Minibinder variants against a bacterial TIR domain-containing protein

The target, from a bacterial TIR domain-containing protein: MKPRKGVFLSHSTKDRKFVLSLARTLKGHRIPYWYSATHIAIARQWHDEIGKALKRCDWFLVVLTPDAVKSDWVKRELLFALSDNRYNKRIIPLLLKNCNYSDISWTLPSFQFVDFRNDIEAGFCRLFRLWGIVFKPAPKNLRRKKQKKRGQSR

The starting binder, 90 residues long: SEAADVRKVLRQVRRANRRFLRRLKRAAKTGTDEEVLEVAEVFSSELNAIFKKALPSASGETKAWYIRLYRGLLRYIVDLLFEVYRARAQ

Here is the predicted structure of the unmutated complex.
Amino acid sequence: MKPRKGVFLSHSTKDRKFVLSLARTLKGHRIPYWYSATHIAIARQWHDEIGKALKRCDWFLVVLTPDAVKSDWVKRELLFALSDNRYNKRIIPLLLKNCNYSDISWTLPSFQFVDFRNDIEAGFCRLFRLWGIVFKPAPKNLRRKKQKKRGQSR
Amino acid sequence: SEAADVRKVLRQVRRANRRFLRRLKRAAKTGTDEEVLEVAEVFSSELNAIFKKALPSASGETKAWYIRLYRGLLRYIVDLLFEVYRARAQ
Repeated sequence: MKPRKGVFLSHSTKDRKFVLSLARTLKGHRIPYWYSATHIAIARQWHDEIGKALKRCDWFLVVLTPDAVKSDWVKRELLFALSDNRYNKRIIPLLLKNCNYSDISWTLPSFQFVDFRNDIEAGFCRLFRLWGIVFKPAPKNLRRKKQKKRGQSR
Repeated sequence: SEAADVRKVLRQVRRANRRFLRRLKRAAKTGTDEEVLEVAEVFSSELNAIFKKALPSASGETKAWYIRLYRGLLRYIVDLLFEVYRARAQ
């Protein structure tokens, strides 16, 4: 159930701030991740790049927002993931904002999705629970705690 | 009836597939790589509309069958795209 090869992160370029936070969180839990750095579209380049990326991963996450619904690249990436039996039951929709995600694929409402809309930390906790991983958020005052301990010991 | 609804979905899928194969053959001969991809995207979009329209009246078993059929059709589309691109690389 835990990702062993890597997690493909399908998203609109307009949602990059969240995706960078997601990527940092995955890295902090030693989970490899991939996302396309080039949505620059020659069809042959897309074919080659998405094929290689999907073969290197064993989980597919799609970030659902209004911008993702409008993204031809998200639709193409999801089409490939849906067509590939390796991703059977390994596609997790991440609901970041209210949107008409059935417009991406009529099948998305039937998936076990993770809700990030009102509480990002709760979203990560639920995502990692699906993988059987304990989510460890970064301590808020780690730098101050270390500074206070050093000062108190003097 | 549910059986009549399923027959209608299959008829719509077959019609869309005939259009897809005709357009793909033309695009494979004279079109760009982008035109070939676009033909596949149109078919995928038509399938999405067909199943989305059929979904509200479908039983749980029929919904599960529609999902399996749809994923198989997507696999079929992707396999044909790869055949076209593979042939062009030679």

The binder's second and third helices lie across a largely helical site. There the target presents nonpolar Leu79, Phe80 and Leu82, a loop bearing Trp106 and Thr107, polar His47 and Ser83, and charged Arg44, Arg76 and Asp103. All structures and binding effects here are computed, not measured. Each design makes one or more replacements in the incumbent, the best binder so far.

1. If the incumbent acquires isoleucine in place of Asp33 and asparagine in place of Arg75, which way does binding move? Sharply downward, by prediction. Asp33 forms a salt bridge with the target's Arg44, which isoleucine cannot do, and Arg75 rests against the target's Ser83. The design has no reliable modelled pose, and the loss cannot be assigned to either replacement alone.

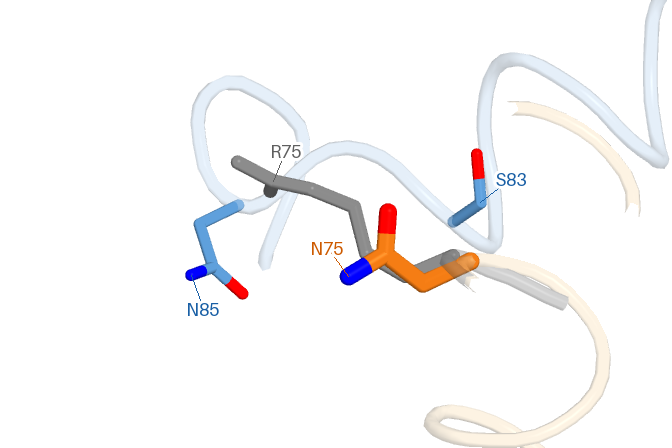
Asparagine in place of Arg75 near the target's Ser83 and Asn85, with the old side chain gray, the new one orange and target residues blue. The close-ups each come from a single predicted structure, whose polar contacts are dashed; only those that persist from model to model count as bonds in the text.

2. Does methionine in place of Phe51 compromise recognition of the target? Yes, predicted recognition suffers badly. Phe51 lies against the target's Trp106, and a flexible thioether may be a poor substitute for a flat ring there. Methionine's own contacts cannot be placed with confidence.

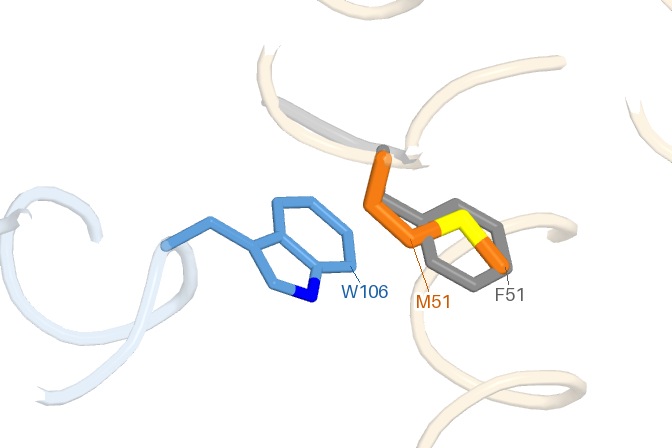
Methionine in place of Phe51, beside the target's Trp106.

3. Would a design with leucine in place of Phe51 improve on the incumbent? No, it is a large predicted setback, with no dependable pose. Leucine, like methionine, is nonpolar, so hydrophobicity alone seems insufficient here. The target's Trp106 probably favors phenylalanine's size or aromatic shape.

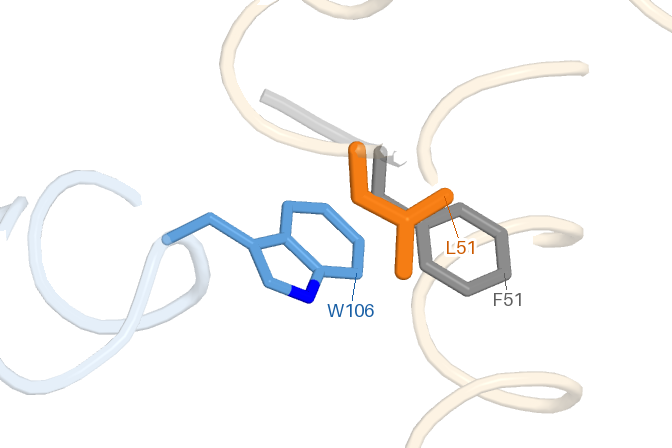
Leucine in place of Phe51, beside the target's Trp106.

4. With asparagine in place of Leu74, how does the binder compare with the incumbent? It is predicted to bind far worse. Leu74 sits among the target's Leu79, Leu82 and Ser83. The new arrangement is uncertain, but burying a polar amide between leucines would likely cost hydrogen bonds to water without repaying them.

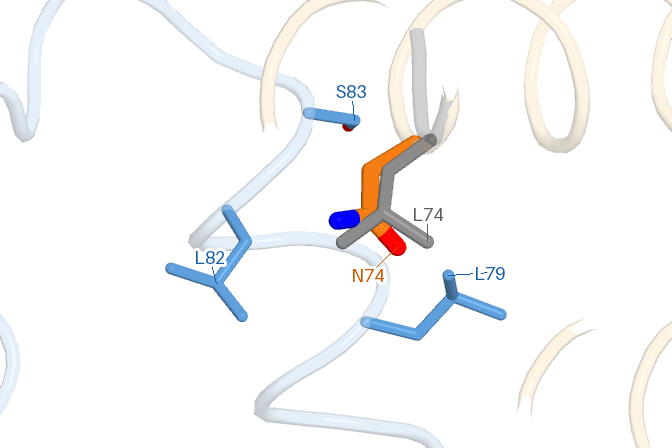
Asparagine in place of Leu74, with the target's Leu79, Leu82 and Ser83.

5. Would the binder bind better or worse with serine in place of Lys52? Worse, according to the prediction. Lys52 makes a hydrogen bond to the target's Ser102 and a salt bridge to its Asp103. Short, uncharged serine loses both and only grazes the target's Trp106, which plausibly explains the decline.

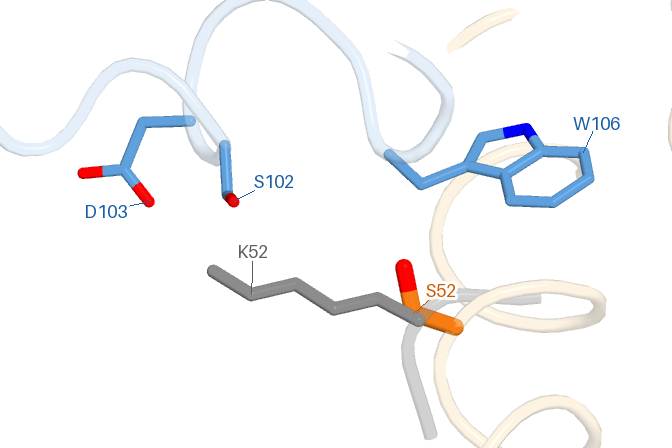
Serine in place of Lys52, with the target's Ser102, Asp103 and Trp106.

6. Supposing the incumbent takes glutamate in place of Arg75, where does binding go? Steeply down, as computed. Arg75 touches the target's Ser83, while the glutamate design yields no trustworthy pose. The reversed charge may be unwelcome near the target's Asp84, though that is an inference.

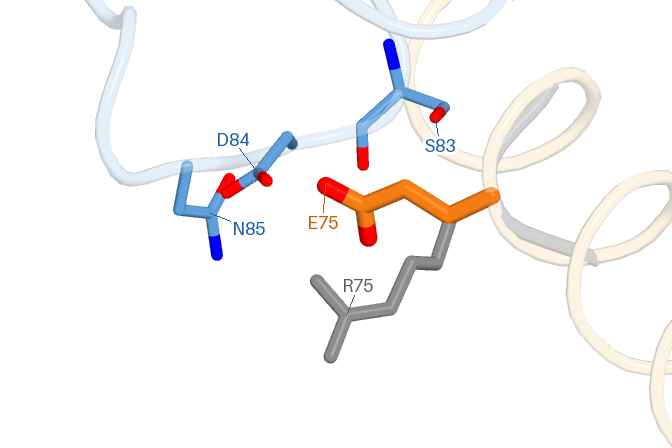
Glutamate in place of Arg75, laid onto the incumbent's pose, with the target's Ser83, Asp84 and Asn85.

7. Does alanine in place of Arg71 impair recognition of the target? Yes, severely, the modelling suggests. Arg71 leans on the target's Leu82 and donates a hydrogen bond to its backbone. The new contacts are unresolved, but a methyl group has neither that reach nor a donor.

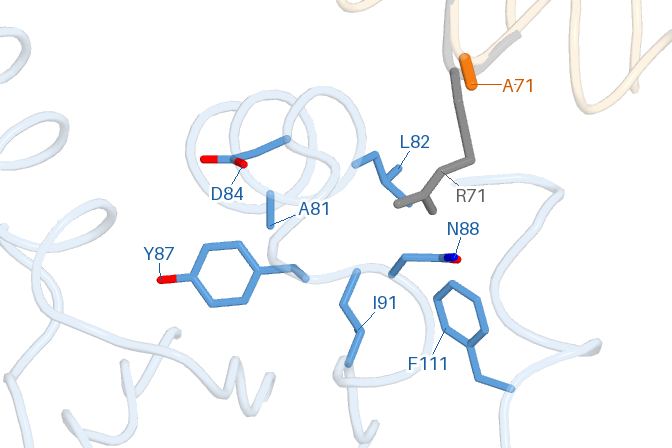
Alanine in place of Arg71, with the target's Ala81, Leu82, Asp84, Tyr87, Asn88, Ile91 and Phe111.

8. Would switching to threonine in place of Arg71 give a better binder? No, a major setback is predicted. Threonine can form hydrogen bonds, but is probably too short to reach the target's Leu82 as arginine does. There is no firm pose to confirm this.

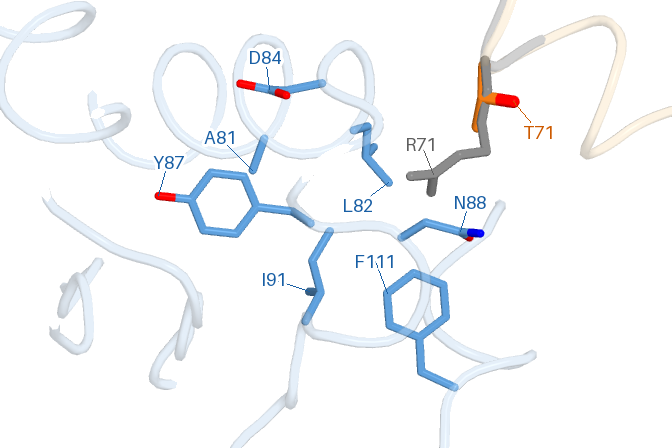
Threonine in place of Arg71, with the target's Ala81, Leu82, Asp84, Tyr87, Asn88, Ile91 and Phe111.

9. Given histidine in place of Tyr70, how does the design compare with the incumbent? It is expected to bind comparably, and the incumbent stays. Tyr70 contacts the target's Trp106 and Thr107; histidine keeps the former, adds a hydrogen bond to it and loses the latter. Elsewhere, binder Val78 gains contact with target Leu79, while binder Arg71 stops packing against target Leu82. These changes may cancel out.

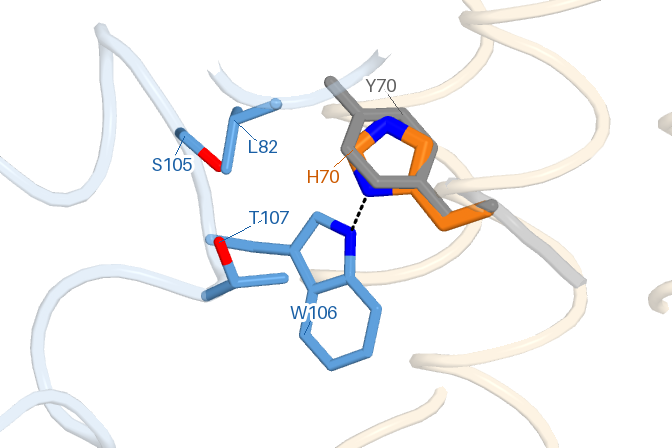
Histidine in place of Tyr70, with the target's Leu82, Ser105, Trp106 and Thr107.

10. Is binding better or worse with aspartate in place of Glu41 and phenylalanine in place of Tyr70? Worse, by prediction, and the pose is uncertain. Shortening Glu41 may strain its salt bridge to the target's Arg76, while Tyr70 loses its hydroxyl beside the target's Trp106 and Thr107. Either replacement, or both, could be responsible.

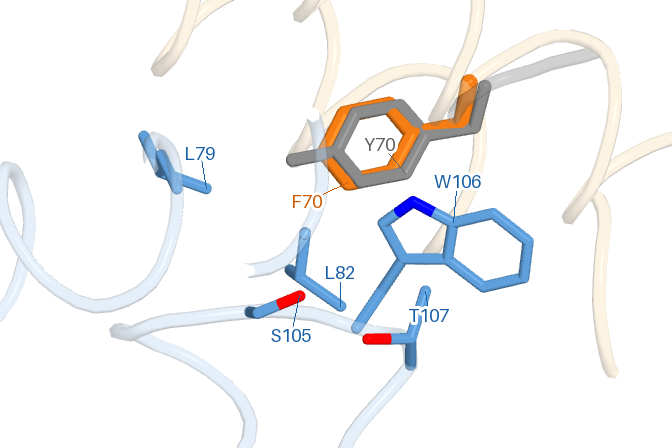
Phenylalanine in place of Tyr70, with the target's Leu79, Leu82, Ser105, Trp106 and Thr107.

11. If the incumbent receives isoleucine in place of Leu74, which way does binding shift? Downward, as modelled. Isoleucine retains the contacts with the target's Leu79 and Ser83 but misses its Leu82. Since the two side chains differ only in branching, shape appears to matter here as well as nonpolar character.

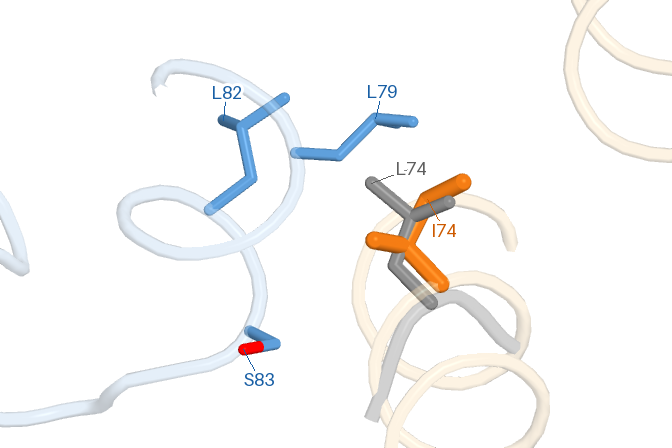
Isoleucine in place of Leu74, with the target's Leu79, Leu82 and Ser83.

12. Does serine in place of Arg75 compromise recognition? Yes, it is predicted to weaken. Arginine lies against the target's Ser83, whereas serine hardly reaches it, suggesting that length is useful at this position.

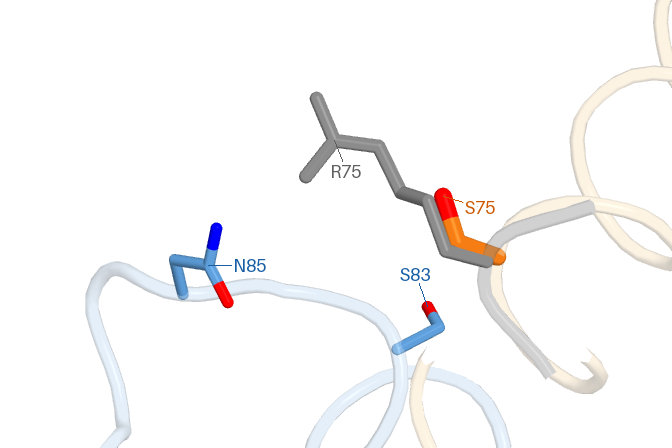
Serine in place of Arg75, with the target's Ser83 and Asn85.

13. Would a design with aspartate in place of Phe82 improve on the incumbent? Yes, it is a large predicted improvement and becomes the incumbent. Phe82 contacts the target's His47 and Phe80. Aspartate gives up the latter but stays against the histidine and forms a hydrogen bond with it. A small polar partner apparently suits that imidazole better than a bulky nonpolar ring.

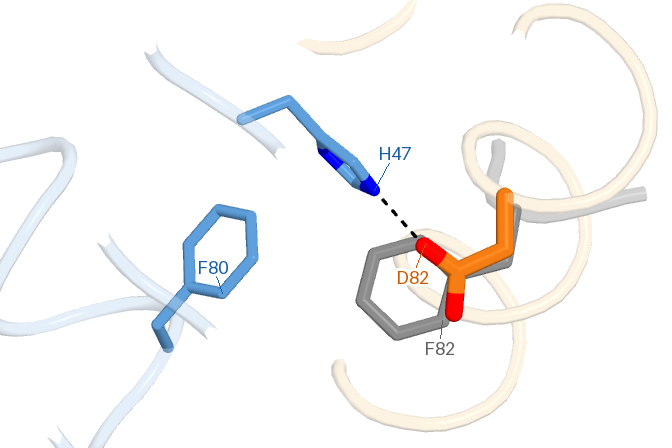
Aspartate in place of Phe82, with the target's His47 and Phe80.

14. With alanine in place of Leu55, how does the binder measure up to the incumbent? It is predicted to bind better, and Ala55 is carried forward alongside Asp82. Both leucine and alanine touch the target's Trp106, so the contacts do not explain the gain. The smaller side chain may give the indole more room.

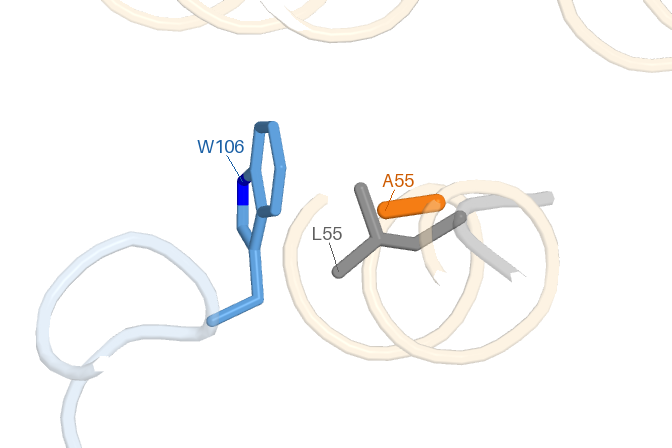
Alanine in place of Leu55, beside the target's Trp106.

15. Would the binder do better or worse with isoleucine in place of Arg75? Worse, as computed, so arginine stays. In this incumbent, Arg75 both touches the target's Ser83 and hydrogen-bonds to its backbone; isoleucine keeps only the touch. Binder Arg71 and Leu74 also lose packing against target Leu82 and Ser83, respectively. A new hydrogen bond from binder Asn48 to the target's Asp103 backbone, and a contact between binder Val78 and target Leu79, seemingly do not compensate.

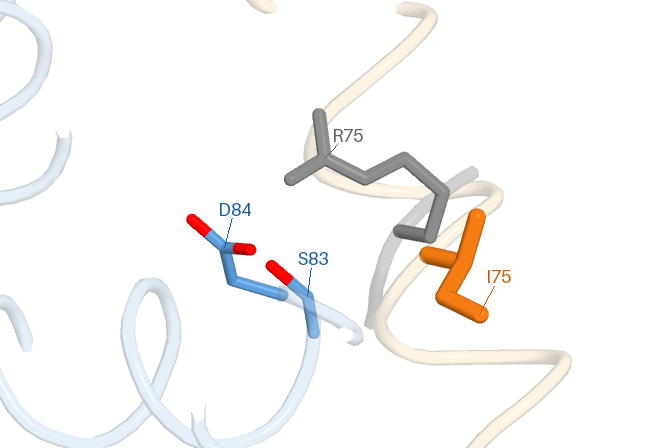
Isoleucine in place of Arg75, with the target's Ser83 and Asp84.

16. If the incumbent acquires methionine in place of Glu41 and tyrosine in place of Arg71, which way does binding move? Upward, by prediction, and both are kept. Methionine trades the salt bridge with the target's Arg76 for wider packing across its Lys75, Arg76 and Leu79. Tyrosine stays against the target's Leu82, losing the backbone hydrogen bond but gaining packing and a hydrogen bond with its Thr107. Binder Tyr70 also gains a hydrogen bond to target Ser105, and binder Val78 reaches target Leu79. The broader fit may explain the gain, but neither replacement can be credited alone.

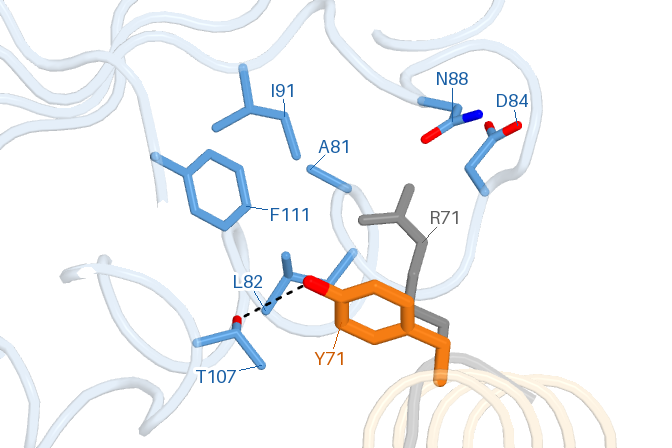
Tyrosine in place of Arg71, with the target's Ala81, Leu82, Asp84, Asn88, Ile91, Thr107 and Phe111.

The best design overall carries Met41, Ala55, Tyr71 and Asp82, has a confidently modelled interface, and is predicted to bind far better than the start: SEAADVRKVLRQVRRANRRFLRRLKRAAKTGTDEEVLEVAMVFSSELNAIFKKAAPSASGETKAWYIRLYYGLLRYIVDLLDEVYRARAQ

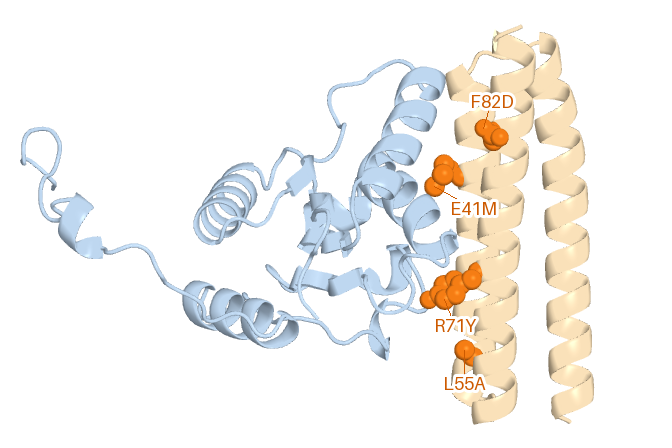
The final complex, with the target pale blue, the binder pale orange and side chains that differ from the start as orange spheres.

What does this target want from a binder? Around its Trp106, the predictions favor aromatic Phe51 and small Ala55, with tyrosine or histidine serving about equally at binder position 70. The target's Ser102 and Asp103 favor long, positive Lys52. Along the target helix from Leu79 to Ser83, the preferred partners are Leu74 and Arg75, together with Met41 and Tyr71, which are supported only as a pair. Facing the target's His47, aspartate is strongly favored over phenylalanine at binder position 82, although the final model shows that contact without the hydrogen bond.

On the binder, the predictions argue against methionine or leucine at 51, serine at 52, short side chains at 71, a polar or differently branched residue at 74, and glutamate, serine or isoleucine at 75.